Interviewer: The target is the Myb-like domain of human Myb/SANT-like DNA-binding domain-containing protein 3. Where is our nanobody modelled to sit?

Designer: On a mostly helical surface that mixes hydrophobic side chains with positively charged ones. All the structures and mutational effects here come from computation, not from experiment.

Interviewer: The target sequence is: FSELEKSILLALVEKYKYVLECKKSDARTIALKQRTWQALAHEYNSQPSVSLRDFKQLKKCWENIK

The starting nanobody is: QWQLVESGGGLVQAGGSLRLSCTASGFISDRDLLGWYRQTAGNEREWVAFIVGGSIIDYADSVKGRFTISRDNAKNTVYLQMNSLKPEDTAVYYCAAERLSDRSESWGQGTPVTVSS

Predicted complex (target, then binder):
Amino acid sequence: FSELEKSILLALVEKYKYVLECKKSDARTIALKQRTWQALAHEYNSQPSVSLRDFKQLKKCWENIK
Amino acid sequence: QWQLVESGGGLVQAGGSLRLSCTASGFISDRDLLGWYRQTAGNEREWVAFIVGGSIIDYADSVKGRFTISRDNAKNTVYLQMNSLKPEDTAVYYCAAERLSDRSESWGQGTPVTVSS
Repeated sequence: FSELEKSILLALVEKYKYVLECKKSDARTIALKQRTWQALAHEYNSQPSVSLRDFKQLKKCWENIK
Repeated sequence: QWQLVESGGGLVQAGGSLRLSCTASGFISDRDLLGWYRQTAGNEREWVAFIVGGSIIDYADSVKGRFTISRDNAKNTVYLQMNSLKPEDTAVYYCAAERLSDRSESWGQGTPVTVSS
């Protein structure tokens, strides 16, 4: 991941943080987090400056930055 | 805090369809979660579906492929299209809204759905 790609990812994670940082483990919350990562990945891949990545690659990159 | 009013419940034969509506009294943003839940007597309320921002959507496995959630932002209304109904879908259906930024919740009073065999 380039520095620009990392900054785009972090901006999108900030946009969705109220979902992504939820600590509940019920069925609704698990589904919500997964669908939110998929939406984040679609927005990421719409940027002209990125190489295409799936939501699992983006989540792993975010976990490594933390 | 939203006030939520459900409508569209009733009695239907197995294999039939119903469309539930839930109208909110206040502005629903793209960061607010709208959901449907259901409850049978003596059981906990069960999550059925959610929609966030018109595109973040999912369903409980028991209704996937039969139910569709949608929203009309101009009317502050969320819908649950219920197809291929089964007797086990008999419940009181609740609309709920959650402001994800502060986790505040509002619930409707519920609309009963009965699916006869």

Numbering runs sequentially along each chain, with no antibody scheme. What touches what at the outset?

Designer: The binder's L33, W47 and F50 cover a patch formed by the target's A27, R28, A31 and L32. Binder D58 and E98 form salt bridges with target R35 and R28, respectively, while binder R31, S101 and R103 meet target Y18.

Interviewer: Does the first round's mutation, F50L, tend to improve or spoil binding?

Designer: It is predicted to spoil it badly. F50, in CDR2, lies against the target's R28, A31 and L32, and with leucine no reliable pose emerges. The broad ring may supply coverage that a smaller side chain cannot.

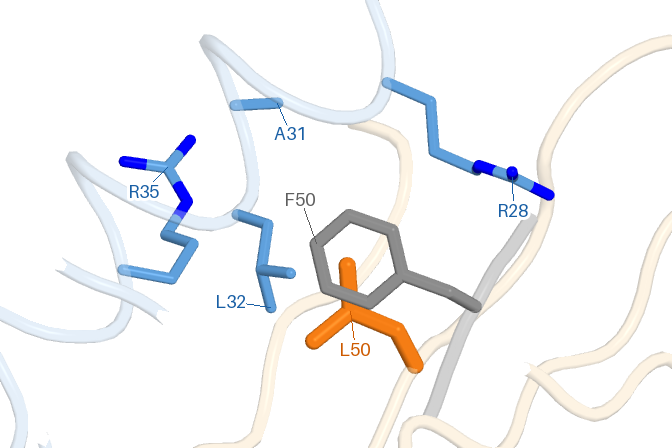
F50L beside target R28, A31, L32 and R35, with the old side chain gray, the new one orange and target residues blue. Each close-up shows one of several predicted models, with close polar atoms joined by dashes; a bond that most other predictions lack is treated as absent in the text.

Interviewer: What's the effect of D102S?

Designer: Neutral, by prediction. Neither residue at this CDR3 position keeps a steady contact with the target. Some contacts shift elsewhere, but the starting design remains the current lead.

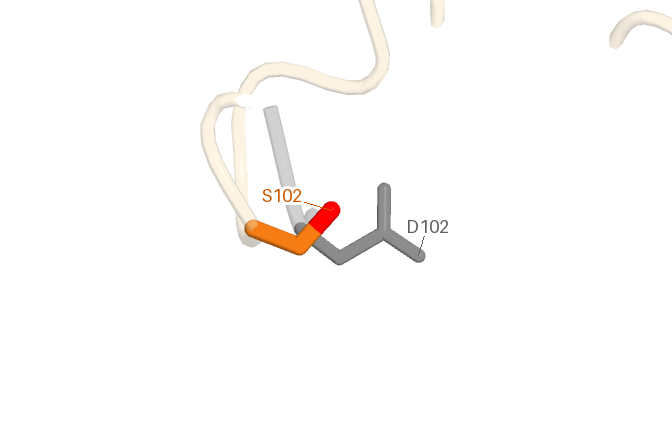
D102S, with no target residue close enough to draw.

Interviewer: If E98Y is made, does binding suffer?

Designer: Yes, predicted binding suffers greatly. E98 in CDR3 pairs with the target's R28, and the tyrosine variant has no dependable pose. Tyrosine removes the negative charge and adds bulk, and either could be responsible.

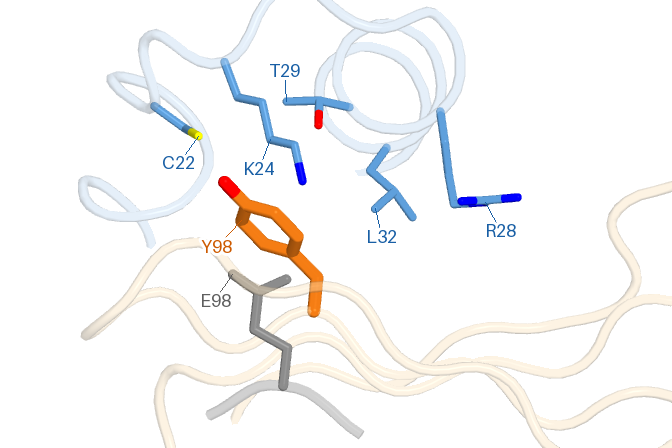
E98Y with target C22, K24, R28, T29 and L32.

Interviewer: What happens when the binder carries R99P?

Designer: Modelled binding deteriorates sharply, and the binder's placement becomes uncertain. R99 has no lasting target contact, so contacts don't explain this. Proline restricts the backbone and might distort CDR3 right beside the binder's E98.

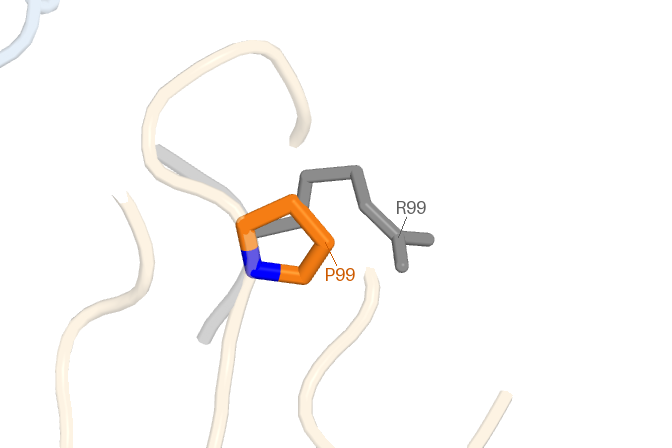
R99P, with the old binder laid onto the new pose and no target residue near enough to draw.

Interviewer: How does I57W fare against the current lead?

Designer: It fares slightly better in the predictions and is carried forward. In CDR2, the backbone of I57 hydrogen-bonds to the target's R35, whereas tryptophan only grazes that residue. The contacts offer no clear reason for the gain.

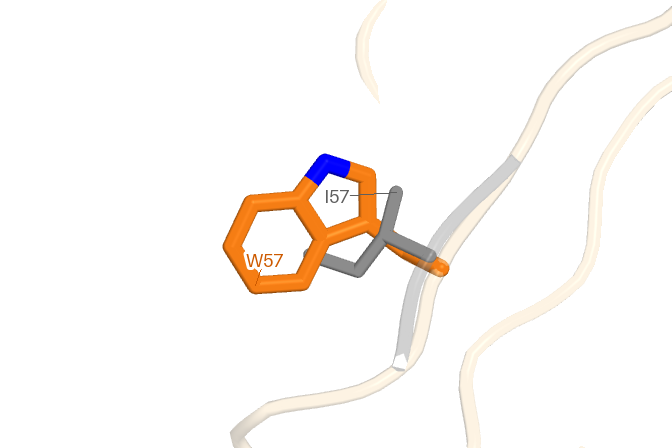
I57W, with no target residue within drawing range.

Interviewer: Does F50Y tend to help or harm binding?

Designer: It is expected to harm it. Tyrosine still meets the target's R28, A31 and L32, but binder L33 loses target L32 and binder I56 loses target A39. Accommodating the hydroxyl may disturb the surrounding fit, and new salt bridges to target K24 apparently don't compensate.

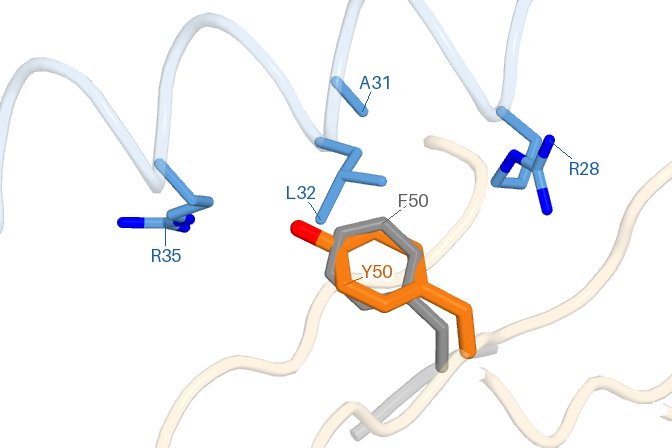
F50Y against target R28, A31, L32 and R35.

Interviewer: What does S101G do?

Designer: The computed effect is neutral. Serine and glycine both just brush the target's Y18. Elsewhere in CDR3, E98 gains target K24 and L100 gains target L32, while R103 loses its contacts with target Y18 and C22. These shifts may cancel out, and serine stays.

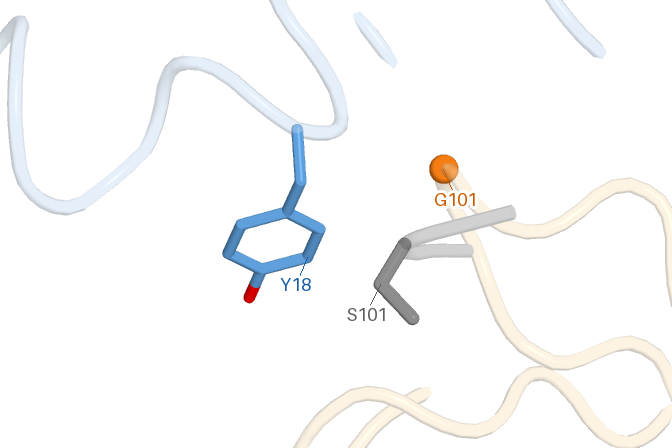
S101G near target Y18.

Interviewer: Would binding suffer with L100M?

Designer: Yes, it is predicted to suffer. Both side chains rest on the target's Y18 from CDR3, but framework W47 loses target A31, even as binder E105 gains a salt bridge to target K24. Branched leucine may seat the binder better than flexible methionine does.

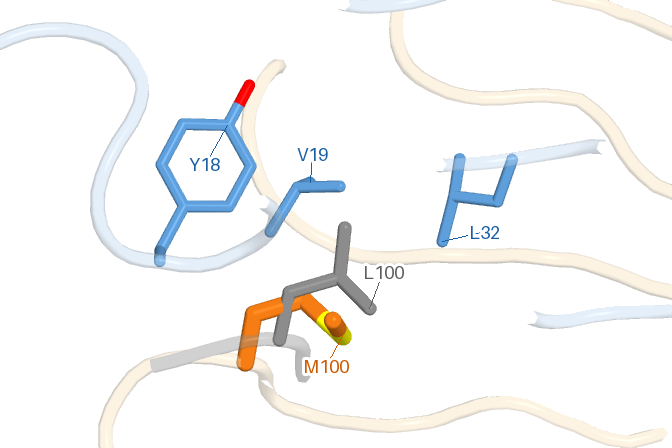
L100M with target Y18, V19 and L32.

Interviewer: What happens to binding with I56V?

Designer: It probably deteriorates, according to the prediction. I56 in CDR2 sits against the target's A39, while valine only skims target L32, R35, T36 and A39. Being a carbon shorter, it seems unable to reach the helix as well. Binder R103 also loses its hydrogen bond to target Y18.

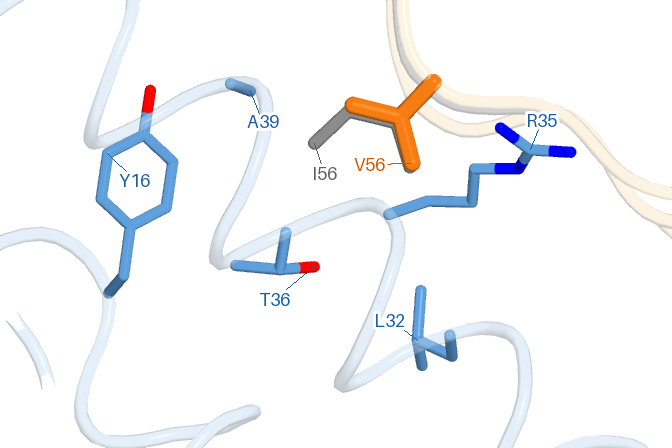
I56V among target Y16, L32, R35, T36 and A39.

Interviewer: How does D58N compare with the current lead?

Designer: Its predicted binding is worse. D58 in CDR2 touches the target's A31 and R35 and forms a salt bridge with the latter. Asparagine keeps the packing and adds a hydrogen bond to the backbone of target A31, but the bridge is gone. Since the two side chains are so alike in shape, charge is the likely difference.

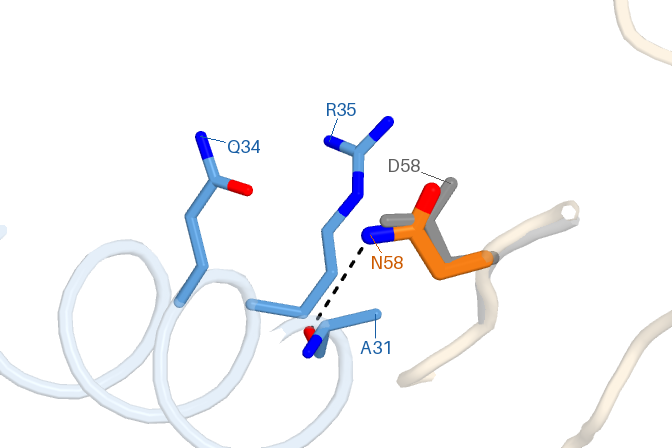
D58N beside target A31, Q34 and R35.

Interviewer: Does R103G tend to improve or spoil binding?

Designer: It tends to improve modelled binding, and it joins I57W in the current lead. Arginine hydrogen-bonds to the backbone of target Y18 and touches target C22, and glycine gives up both. In exchange, binder E98 and E105 form salt bridges with target K24, and binder L100 reaches target L32. Removing a bulky positive residue plausibly lets CDR3 settle against this positively charged surface.

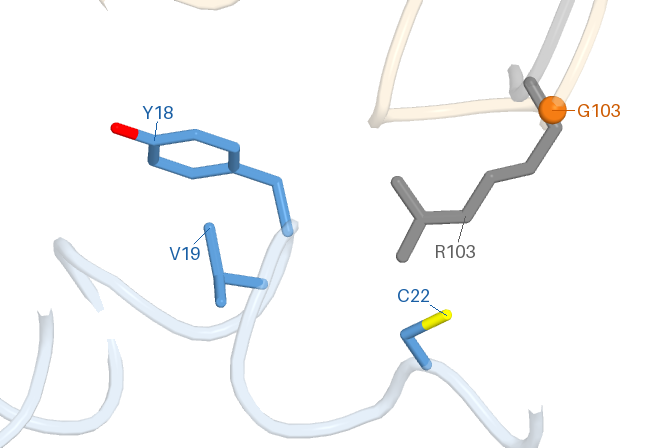
R103G with target Y18, V19 and C22.

Interviewer: What's the effect of V52L?

Designer: Positive, as computed, so it is kept too. Valine at this CDR2 position hardly reaches the target's L32, while leucine packs against target Y18. The extra length appears to bring a hydrophobic surface up to the aromatic ring.

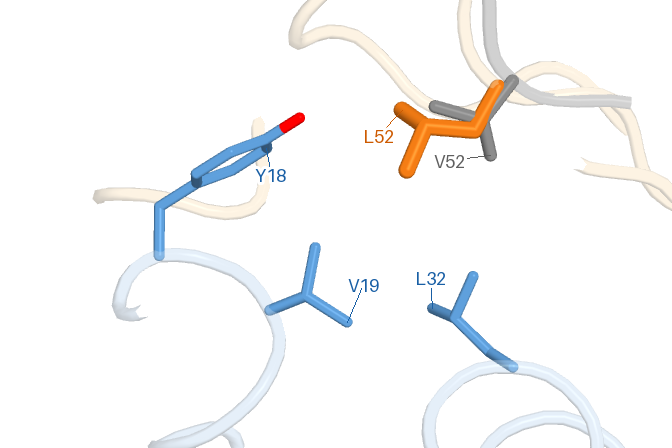
V52L near target Y18, V19 and L32.

Interviewer: If G53L is made next door, does binding suffer?

Designer: Yes, slightly, in the prediction. Glycine has no stable contact, and leucine makes only glancing ones with the target's Y16 and Y18. Meanwhile binder L52 loses target Y18 and binder E105 loses target K24, so the added bulk may displace more useful interactions.

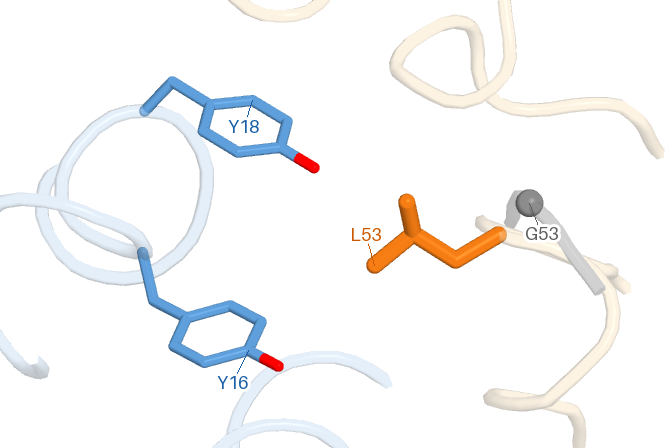
G53L beside target Y16 and Y18.

Interviewer: What happens when the binder carries L52M?

Designer: Binding is expected to deteriorate. Methionine keeps the target's Y18 and adds its V19. However, binder L100 trades target Y18 and L32 for V19, and binder E105 loses its bridge to target K24. A longer side chain here seems to come at CDR3's expense.

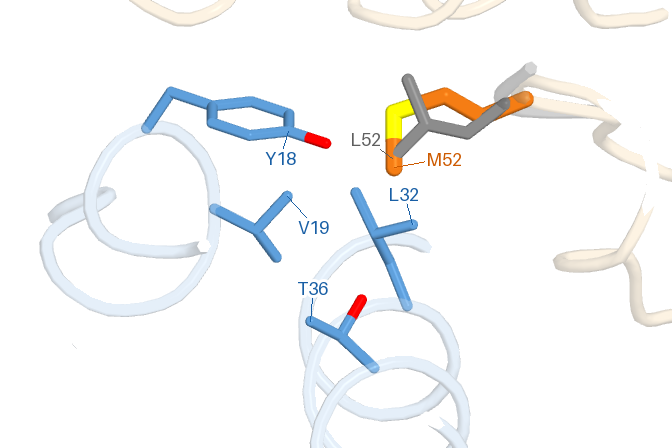
L52M with target Y18, V19, L32 and T36.

Interviewer: How does D58I fare against the current lead?

Designer: Far worse, by prediction. Isoleucine contacts the target's A31, L32 and R35 but cannot form the salt bridge. Binder F50 also loses target A31 and L32, and binder W47 loses target A27. This suggests that the hydrophobic replacement both removes a charge pair and crowds its aromatic neighbours.

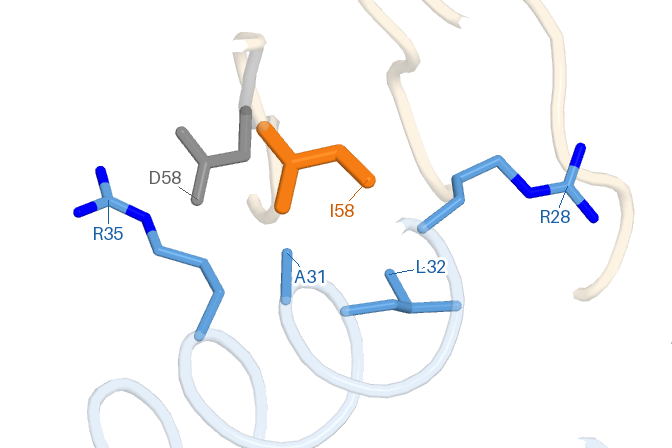
D58I against target R28, A31, L32 and R35.

Interviewer: On the current lead, does F50L tend to improve or spoil binding?

Designer: It again spoils predicted binding, plainly though less severely. This round gives a pose to interpret: leucine retains the target's R28 and L32 but misses A31, which phenylalanine covers. Binder I56 also loses target A39, and binder L100 loses target L32. That supports the idea that the ring is needed to span the patch.

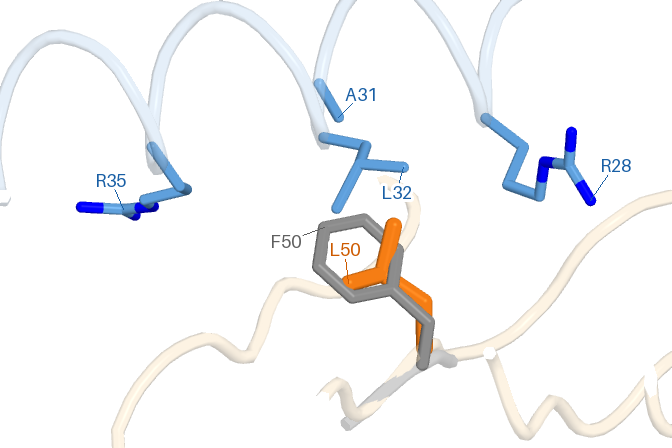
F50L with target R28, A31, L32 and R35.

Interviewer: And the effect of the reversal W57I?

Designer: Neutral, as modelled. Isoleucine restores the backbone hydrogen bond to the target's R35 in place of tryptophan's faint touch. Tryptophan stays in the current lead, but its slight earlier advantage isn't evident in this background.

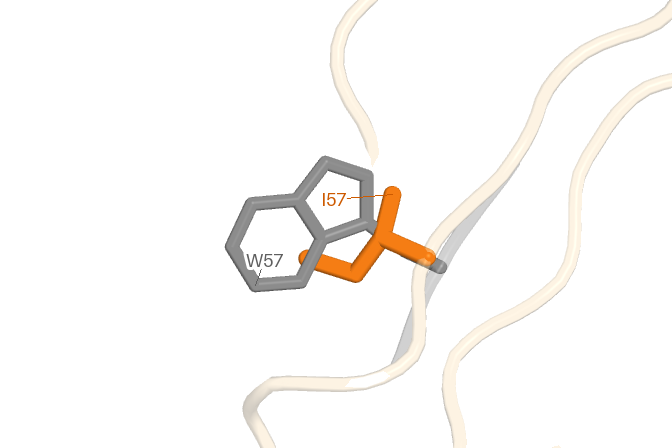
W57I, with no target residue near enough to show.

Interviewer: Would D58M make binding suffer?

Designer: Yes, computed binding suffers heavily. Methionine lies against the target's R28, A31 and L32 and gives up the salt bridge to R35. Binder F50 loses target A31 and L32, and binder L52 loses target Y18. Like isoleucine, methionine appears to compete for the surface that the phenylalanine occupies.

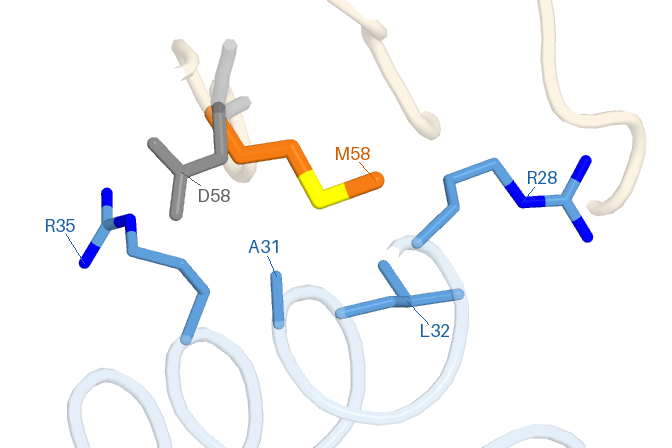
D58M beside target R28, A31, L32 and R35.

Interviewer: What happens to binding with G54E?

Designer: It is predicted to stay level, so glycine remains. Neither residue at this CDR2 position holds a contact with the target. Extra negative charge seems to offer little without a partner in reach.

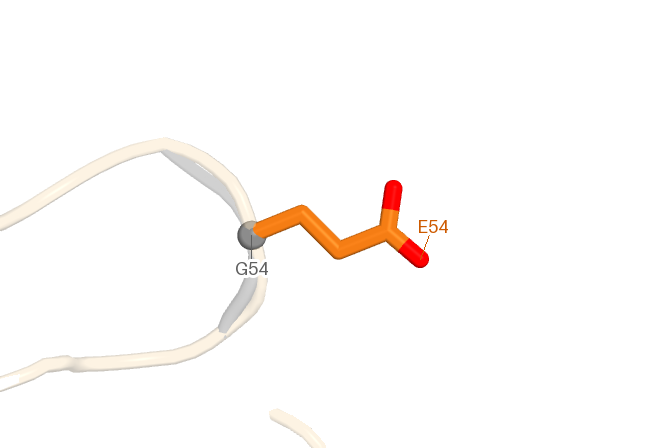
G54E, with no target residue close enough to appear.

Interviewer: Which design comes out best overall?

Designer: The one carrying I57W+R103G+V52L. Its predicted binding is far better than the starting design's, although confidence in the modelled interface is only moderate.

Its sequence is: QWQLVESGGGLVQAGGSLRLSCTASGFISDRDLLGWYRQTAGNEREWVAFILGGSIWDYADSVKGRFTISRDNAKNTVYLQMNSLKPEDTAVYYCAAERLSDGSESWGQGTPVTVSS

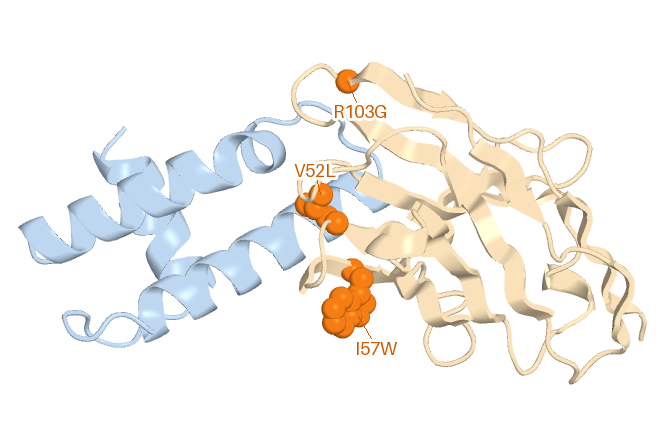
The whole final complex, with the target pale blue, the binder pale orange and the side chains changed by I57W+R103G+V52L as orange spheres.

Interviewer: So what does this target want from a binder?

Designer: The predictions favor a closely fitted hydrophobic centre with acidic residues around it. The binder's L33, W47 and F50 cover the target helix from A27 to L32, and phenylalanine at binder position 50 does better than leucine or tyrosine. Binder D58 pairs with target R35, E98 with target K24 and R28, and E105 with target K24. Framework Y37 adds a hydrogen bond to target R28.

They also favor branched hydrophobic side chains of a particular length: leucine at binder positions 52 and 100, against target Y18, and isoleucine at 56, against target R35 and A39. At binder position 103, glycine is preferred to arginine, even though arginine makes contacts of its own.

The changes they disfavor are replacing the acids at binder positions 58 and 98, putting proline at 99, shortening 56, using methionine at 52 or 100 and, more mildly, adding bulk at 53. The mutations tried at binder positions 54, 57, 101 and 102 matter little. Above all, they favor keeping F50 and the acids D58 and E98 in place, and adding contact only where it leaves the neighbouring packing intact.